Substitutions in a minibinder against a gamma carbonic anhydrase family protein

The target, a gamma carbonic anhydrase family protein from Planctomycetota: MTDETRRVLLPRGEALVANSATVLGRVRLGARVSVWYSAVVRGDSDAISLGELTNVQDGAVIHADTGVPNDIGAWVTIGHGAVVHGRRVGDRCLIGIGAVVLGGAEIGDECIVAAGAVVREGAVIPPRSLVAGVPAKRLREVTPEEAAAFVSHAEHYWELAQGHQPPGWS

The starting binder, 66 residues long: SREEMIRIMREAMPKYGWTDLEALEDAREGAQEMVDEPKSDMEEEMGEEGLQALDEMIEEYKRKNQ

Predicted complex (target, then binder):
């Protein structure tokens, strides 16, 4: 136990997974997925899938309830410390820092779950919704410009992840 | 940790753009309903913290506007 442990992201198939992250059980990582430091992706109770270019940021937790596979789409950003425990997150979503998505919840494509928001168990959030609060409620529609920015943000996070690989990896 | 989630929630909620008393009180009703009939321990705990945060925000709104 020393400060000499390096924080790096290592190849796992076509994804990059931090050496401090936990990815266990039935987990499918799509191409160019990044799982960052201290994140936890636990597919031990049921399967978890992450679509391409999705990033799971520092300390975020993804889990699935028994009988409820958790299907997370492509170009999804899961912010620092977020907890995603539902059944579906659509493509091109932003799950804010510290947001909590509870069991059975479904989030449509191109949604924003605001930082610190709590999506109730079993809630169904229509596409293009910005939701906030405890419990999360729809505040407004997500604009096409915002949805496009989520794609760019996800691509940027992949670029960052590649810079976190150990020197000399090729 | 649950402590970190609560801290983030309390920092974020004032920034959501709830700009009138009706919106704040509607949000509070939702939090109260969740606390009254939680579907999990997590819902209860987060609901109680959300309710407390909303009460503080409502009090501040009333003080600033009367």
């Amino acid at each position: 136990m020393t400060d000499e442990t390096r924080r790096v992201l290592l190849p796992r198939g076509e994804a990059l997974v931090a050496n401090s992250a936990t990815v266990l059980g039935r987990v499918r990582l799509g191409a160019r997925v990044s799982v960052w430091y201290s994140a936890v992706v636990r597919g031990d109770s049921d399967a978890i899938s992450l679509g391409e270019l999705t990033n799971v940021q520092d300390g975020a937790v993804i889990h699935a309830d028994t009988g409820v596979p958790n299907d997370i789409g492509a170009w999804v950003t899961i912010g620092h410390g977020a907890v995603v425990h539902g059944r579906r997150v659509g493509d091109r979503c932003l799950i804010g820092i510290g947001a909590v998505v509870l069991g059975g919840a479904e989030i449509g494509d191109e949604c924003i779950v605001a930082a610190g928001a709590v999506v109730r168990e079993g809630a169904v959030i229509p596409p293009r919704s910005l939701v906030a609060g405890v419990p999360a409620k729809r505040l407004r529609e997500v604009t096409p410009e915002e949805a496009a920015a989520f794609v760019s943000h996800a691509e940027h996070y992949w670029e960052l992840a590649q810079g976190h690989q150990p020197p000399g990896w090729s | 940790s649950r402590e970190e989630m609560i801290r983030i929630m309390r920092e974020a909620m004032p920034k959501y753009g709830w700009t009138d008393l009706e919106a704040l009180e509607d949000a509070r009703e939702g939090a109260q309903e969740m606390v009254d009939e939680p579907k999990s321990d997590m819902e209860e705990e987060m609901g109680e913290e959300g309710l407390q945060a909303l009460d503080e925000m409502i009090e501040e709104y009333k003080r600033k506007n009367q």

The target site comprises loop residues I97, G98, V100, L102, A114 to V118, R120, E121 and G133 to P135, together with strand residues L130, A132, K137 and L139. It is mostly small or aliphatic side chains, with charge at R120, E121 and K137. Below, residues numbered up to 66 are the binder's, and higher numbers are the target's.

Every structure and binding outcome here was computed, and none was measured. Each candidate was compared with the baseline, the best design up to that point. The first baseline, the starting binder, could not be placed on the target with confidence.

Candidate 1. With K39→E, predicted binding went down. The substitution reversed a charge in the loop between binder helices 2 and 3. Neither version docked reliably, so no contact could account for the loss, and K39 stayed.

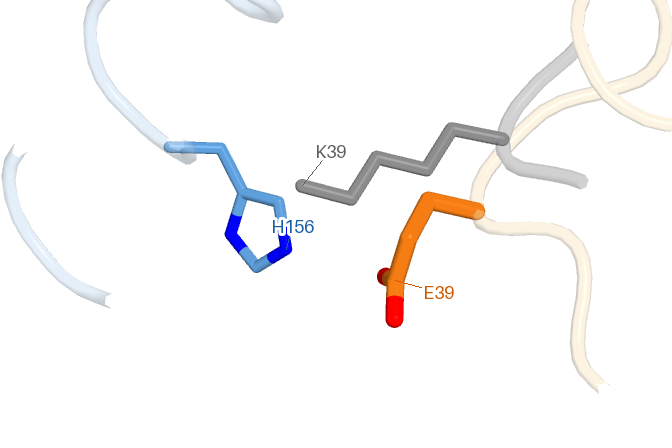
K39→E near target H156, with the old binder laid onto the new pose; the old side chain is gray, the new one orange and target residues blue. Dashes in these pictures mark polar contacts in a single prediction; the text counts only contacts that most of the models share.

Candidate 2. As far as predicted binding went, M46→L was neutral. The methionine in helix 3 had no dependable placement, whereas the leucine lay against target L102 and V118. That was a chemically sensible pairing of aliphatic groups, but it brought no clear advantage and was not kept.

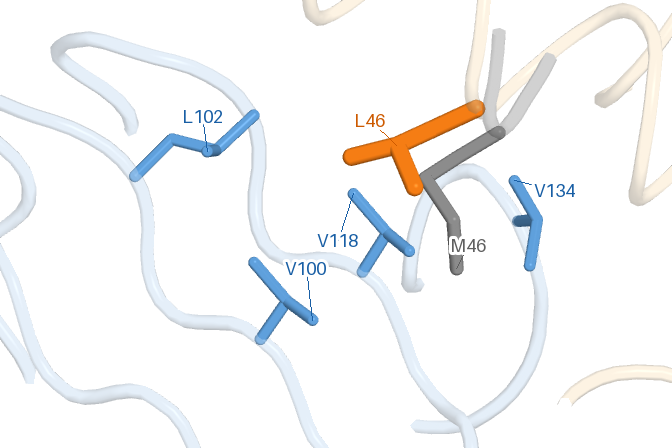
M46→L with target V100, L102, V118 and V134.

Candidate 3. With K39→F, the modelled association seemed to hold. The pose remained uncertain and the baseline unchanged. Since phenylalanine was tolerated where glutamate was not, the earlier loss may have owed more to adding a negative charge than to removing a positive one.

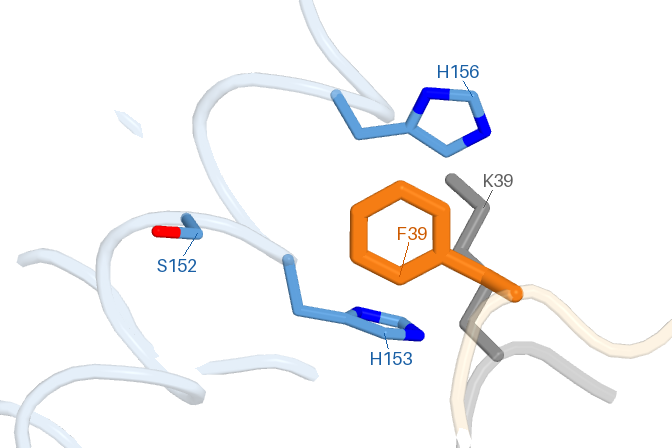
K39→F near target S152, H153 and H156, with the old binder laid onto the new pose.

Candidate 4. E43→R diminished predicted affinity relative to the baseline. It put a long, basic side chain in place of an acid in helix 3. With no trustworthy pose on either side, the cause was unclear, and E43 was retained.

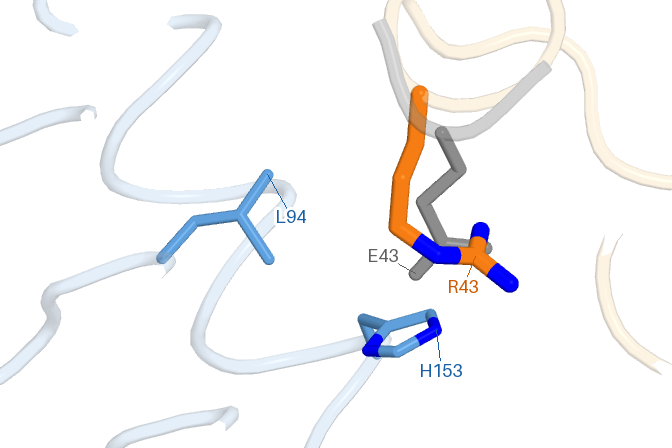
E43→R near target L94 and H153, with the old binder laid onto the new pose.

Candidate 5. The A31→N variant performed worse than the baseline in the prediction and was dropped. Neither complex was defined well enough to read contacts. Asparagine favors helices less than alanine does, so it may have unsettled helix 2.

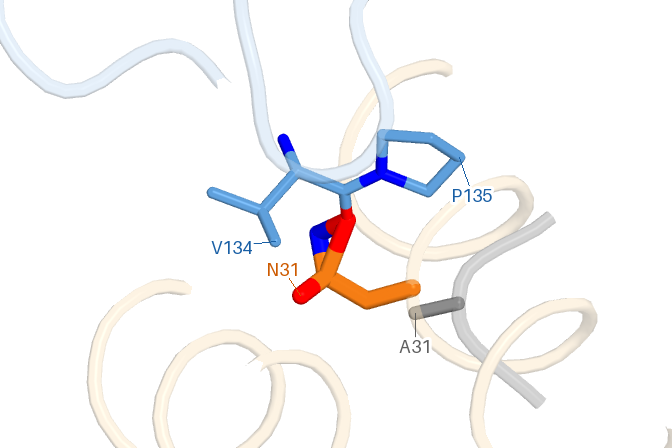
A31→N with target V134 and P135.

Candidate 6. With M46→Q, computed binding fell, and the methionine stayed. Glutamine is similar in length but polar, and unlike leucine it gave no settled pose. Together, the two substitutions suggested that this position prefers a nonpolar side chain.

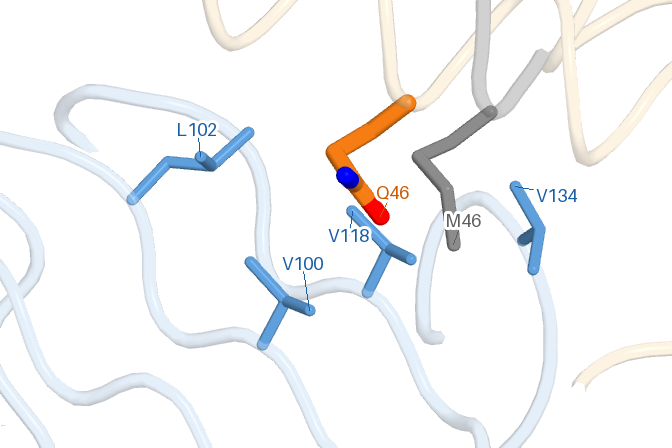
M46→Q with target V100, L102, V118 and V134.

Candidate 7. E43→D was detrimental to predicted binding and was set aside. Again the docking was too uncertain to interpret. Aspartate kept the charge but was one methylene shorter, so, taken with the arginine result, glutamate's reach or helix preference may have mattered as well as its charge.

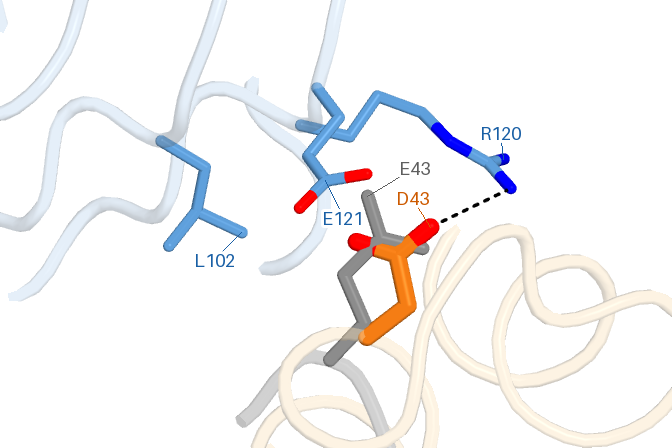
E43→D with target L102, R120 and E121.

Candidate 8. With Y16→K, the predicted association seemed to deteriorate, and Y16 remained. A flexible cation replaced a broad aromatic ring in helix 1. Losing that packing surface was a plausible cost, though no reliable contacts were available to confirm it.

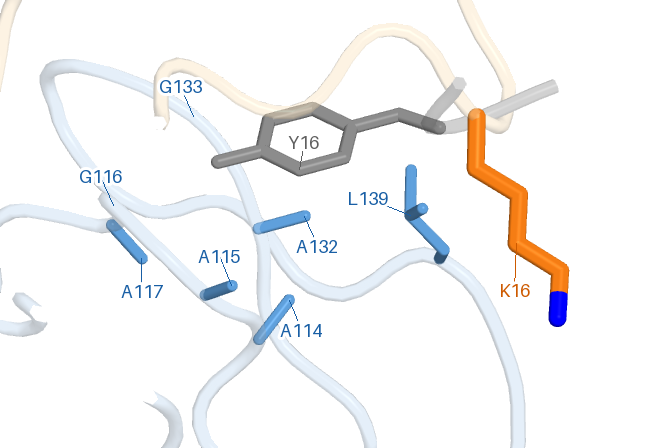
Y16→K with target A114 to A117, A132, G133 and L139.

Candidate 9. A12→V lowered modelled affinity and was not adopted. The binder still had no firm placement. Valine is bulkier than alanine and β-branched, so either crowding or a weaker helix 1 could have been responsible.

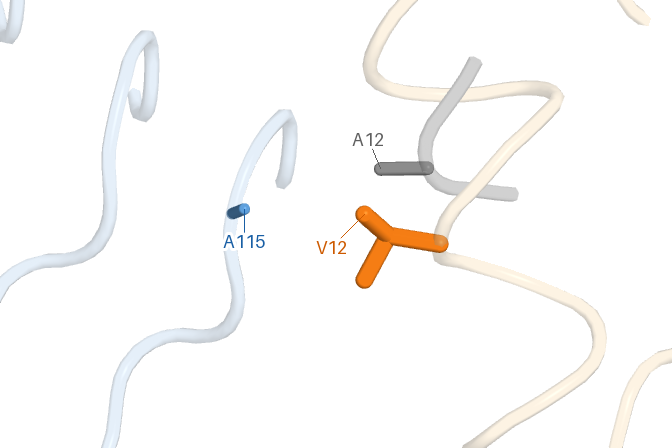
A12→V with target A115.

Candidate 10. The L54→Y variant was predicted to perform far better than the baseline. Where the leucine in helix 3 had no assignable partner, the tyrosine hydrogen-bonded to the backbone of target V134. A ring tipped with a hydroxyl suits a greasy surface with exposed main chain, and this bond probably helped fix the binder in one orientation. This became the baseline.

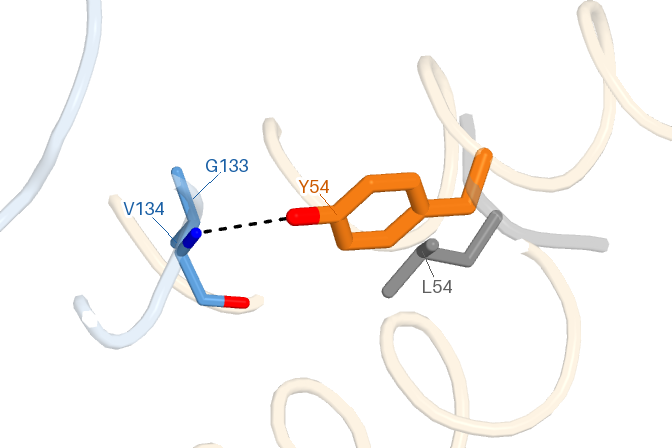
L54→Y with target G133 and V134.

Candidate 11. With E37→N, predicted binding went up. This loop residue made a backbone hydrogen bond with target R120 both before and after, so the local contact did not explain the gain. The differences lay elsewhere: binder M5 picked up target V83, and I8 traded A115 for I97 and G98, while Y16 lost L130 and W18 lost G133. A subtle reseating of helix 1 may have contributed. N37 joined Y54 in the baseline.

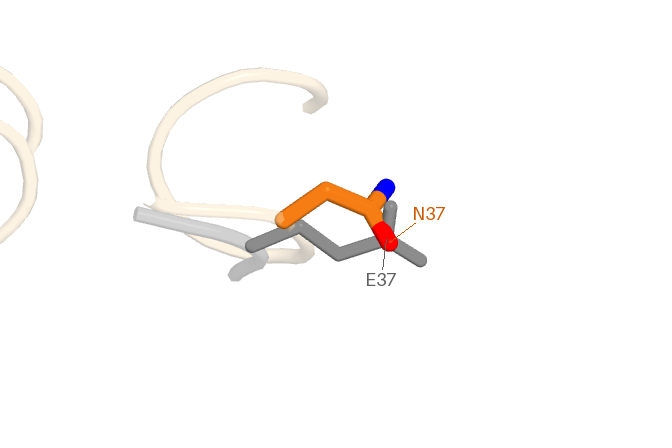
E37→N, with no target residue close enough to be drawn.

Candidate 12. M13→Y was detrimental to computed binding. The methionine in helix 1 had rested on target V134. The tyrosine gave that up, lying against G133 and hydrogen-bonding to the backbones of A115, A117 and G133. Binder Y16 gained L130 and L139, but M5 lost V83, and I8 moved from I97 and G98 back to A115. The new hydrogen bonds apparently did not repay the lost packing and the cost of stripping water from a hydroxyl. The baseline stood.

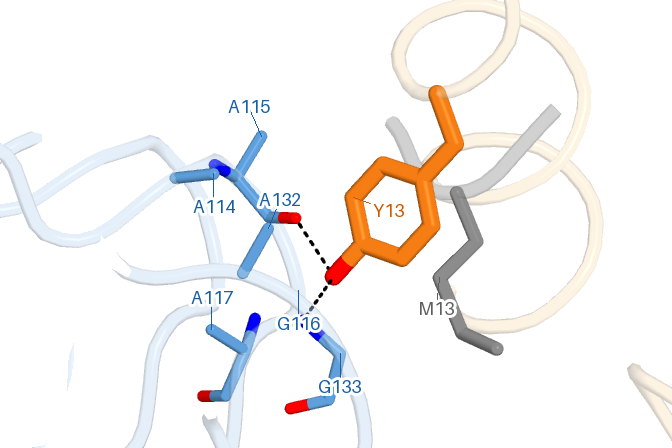
M13→Y with target A114 to A117, A132 and G133, the old binder laid onto the new pose.

Candidate 13. With M9→Y, the modelled association seemed to deteriorate sharply. The tyrosine in helix 1 kept the methionine's contact with target V134 and added G116, but the whole pose shifted. Binder W18 gained G133, while M5 lost V83 and I8 lost G98. The rigid ring probably did not fit where a flexible chain had, and M9 was kept.

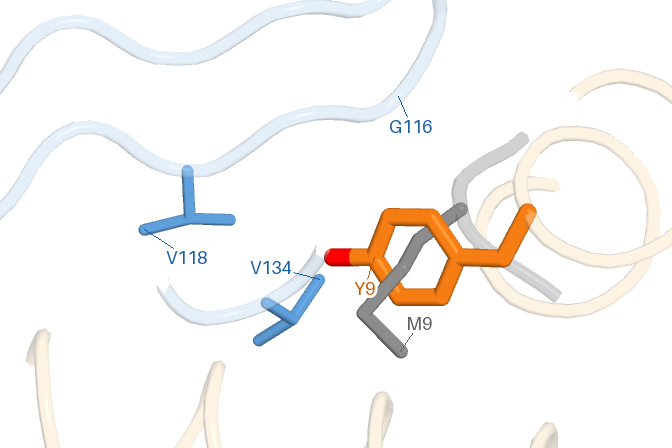
M9→Y with target G116, V118 and V134.

Candidate 14. M13→F improved predicted affinity over the baseline. Phenylalanine preserved the contact with target V134 and extended over G116 and G133, glycines that leave room for a ring to approach the backbone. Binder Y16 gained L130 and L139 but lost a hydrogen bond to the A115 backbone, M5 moved from V83 to G98, and I8 lost G98. Tyrosine differs only by its hydroxyl, so this spot appeared to suit a wholly nonpolar ring. F13 was carried forward with N37 and Y54.

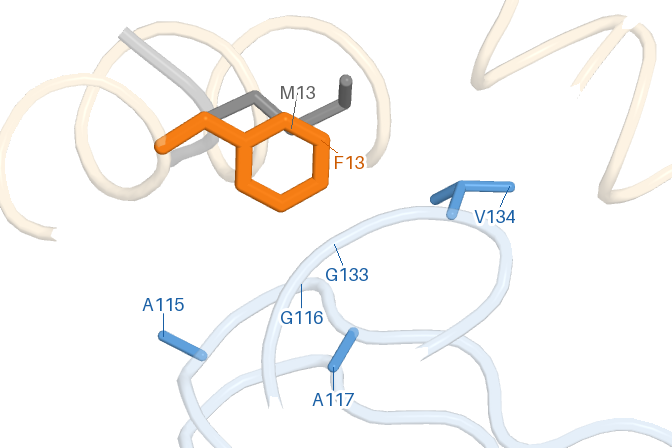
M13→F with target A115, G116, A117, G133 and V134.

Candidate 15. The P38→Q variant performed far worse than the baseline in the prediction and was discarded. The proline had only grazed target R120, yet without it the binder no longer docked convincingly. Its value was probably conformational, stiffening the loop between helices 2 and 3.

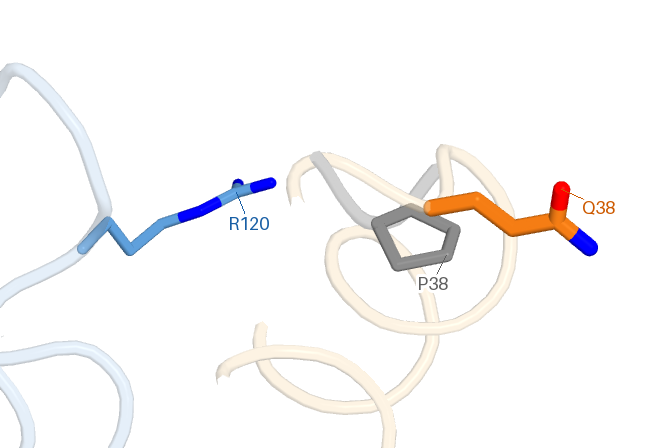
P38→Q with target R120, the variant laid onto the earlier design's pose.

Candidate 16. With G17→V, predicted binding dropped steeply. The glycine, in the loop after helix 1, had no consistent target contact. Valine reached L139, but the pose moved: binder F13 lost G116 and V134, M5 lost G98, and E43 came close to the like charge of target E121. The turn probably needed backbone angles that valine adopts poorly, and G17 stayed.

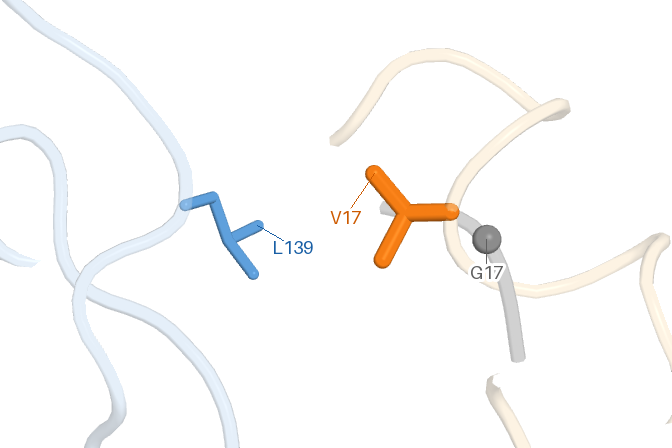
G17→V with target L139.

Candidate 17. W18→E was strongly detrimental to predicted binding and was not kept. The tryptophan, in the same loop, had covered target A132, G133 and K137. Glutamate made no lasting contact, even with the lysine. Binder F13 also lost G116 and V134, Y16 lost A132, and E43 approached target E121. The indole seemed to anchor this end of the interface through its broad surface.

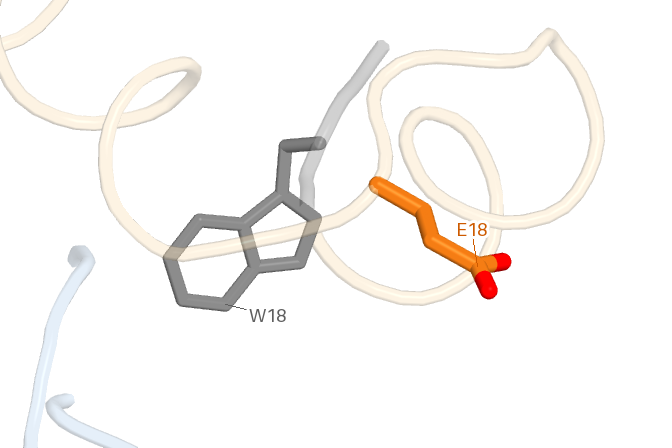
W18→E, with the old binder laid onto the new pose and no target residue close enough to be drawn.

The best design was candidate 14, carrying M13→F + E37→N + L54→Y. It had a confidently modelled interface and was predicted to bind far better than the start.

Its sequence: SREEMIRIMREAFPKYGWTDLEALEDAREGAQEMVDNPKSDMEEEMGEEGLQAYDEMIEEYKRKNQ

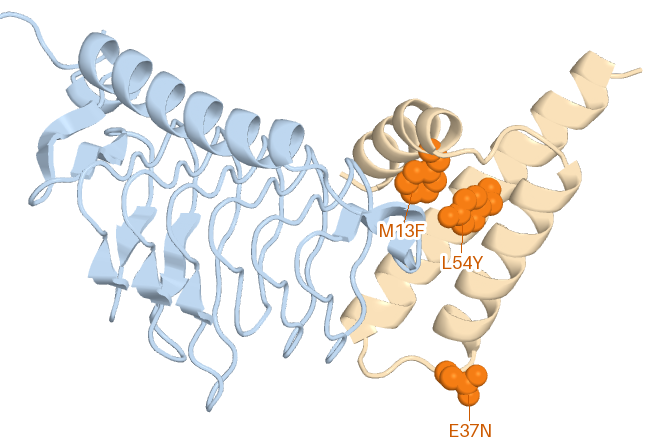
The final complex, with the target pale blue, the binder pale orange and the side chains that differ from the start as orange spheres.

The predictions favored a nonpolar face on binder helix 1 against the target's small residues. M5 lay on G98, I8 on I97 and A115, and A12 on A115, while a flexible M9 and an aromatic F13 shared G116 and V134. Y16 covered A114, L130, A132 and L139, with W18 alongside over A132, G133 and K137. From helix 3, they favored a tyrosine at 54 to pack on V134 and bond to its backbone, and a nonpolar residue at 46, where methionine met V100 and V118.

The target's charged edge was matched by polar partners. Binder E33 and E43 formed salt bridges with R120, N37 kept its backbone bond to it, and K39, S40 and E43 hydrogen-bonded to E121. M34 packed against R120 and P135, and M42 against L102. Of these positions, only 37, 39 and 43 were varied, with asparagine preferred at 37 and glutamate at 43.

The predictions argued against added bulk at binder positions 9 and 12, a ring hydroxyl at 13, asparagine at 31, glutamate at 39, glutamine at 46, and charged replacements for Y16 or W18. They also favored keeping G17 and P38, which made little contact themselves but probably shaped the loops that positioned their neighbors.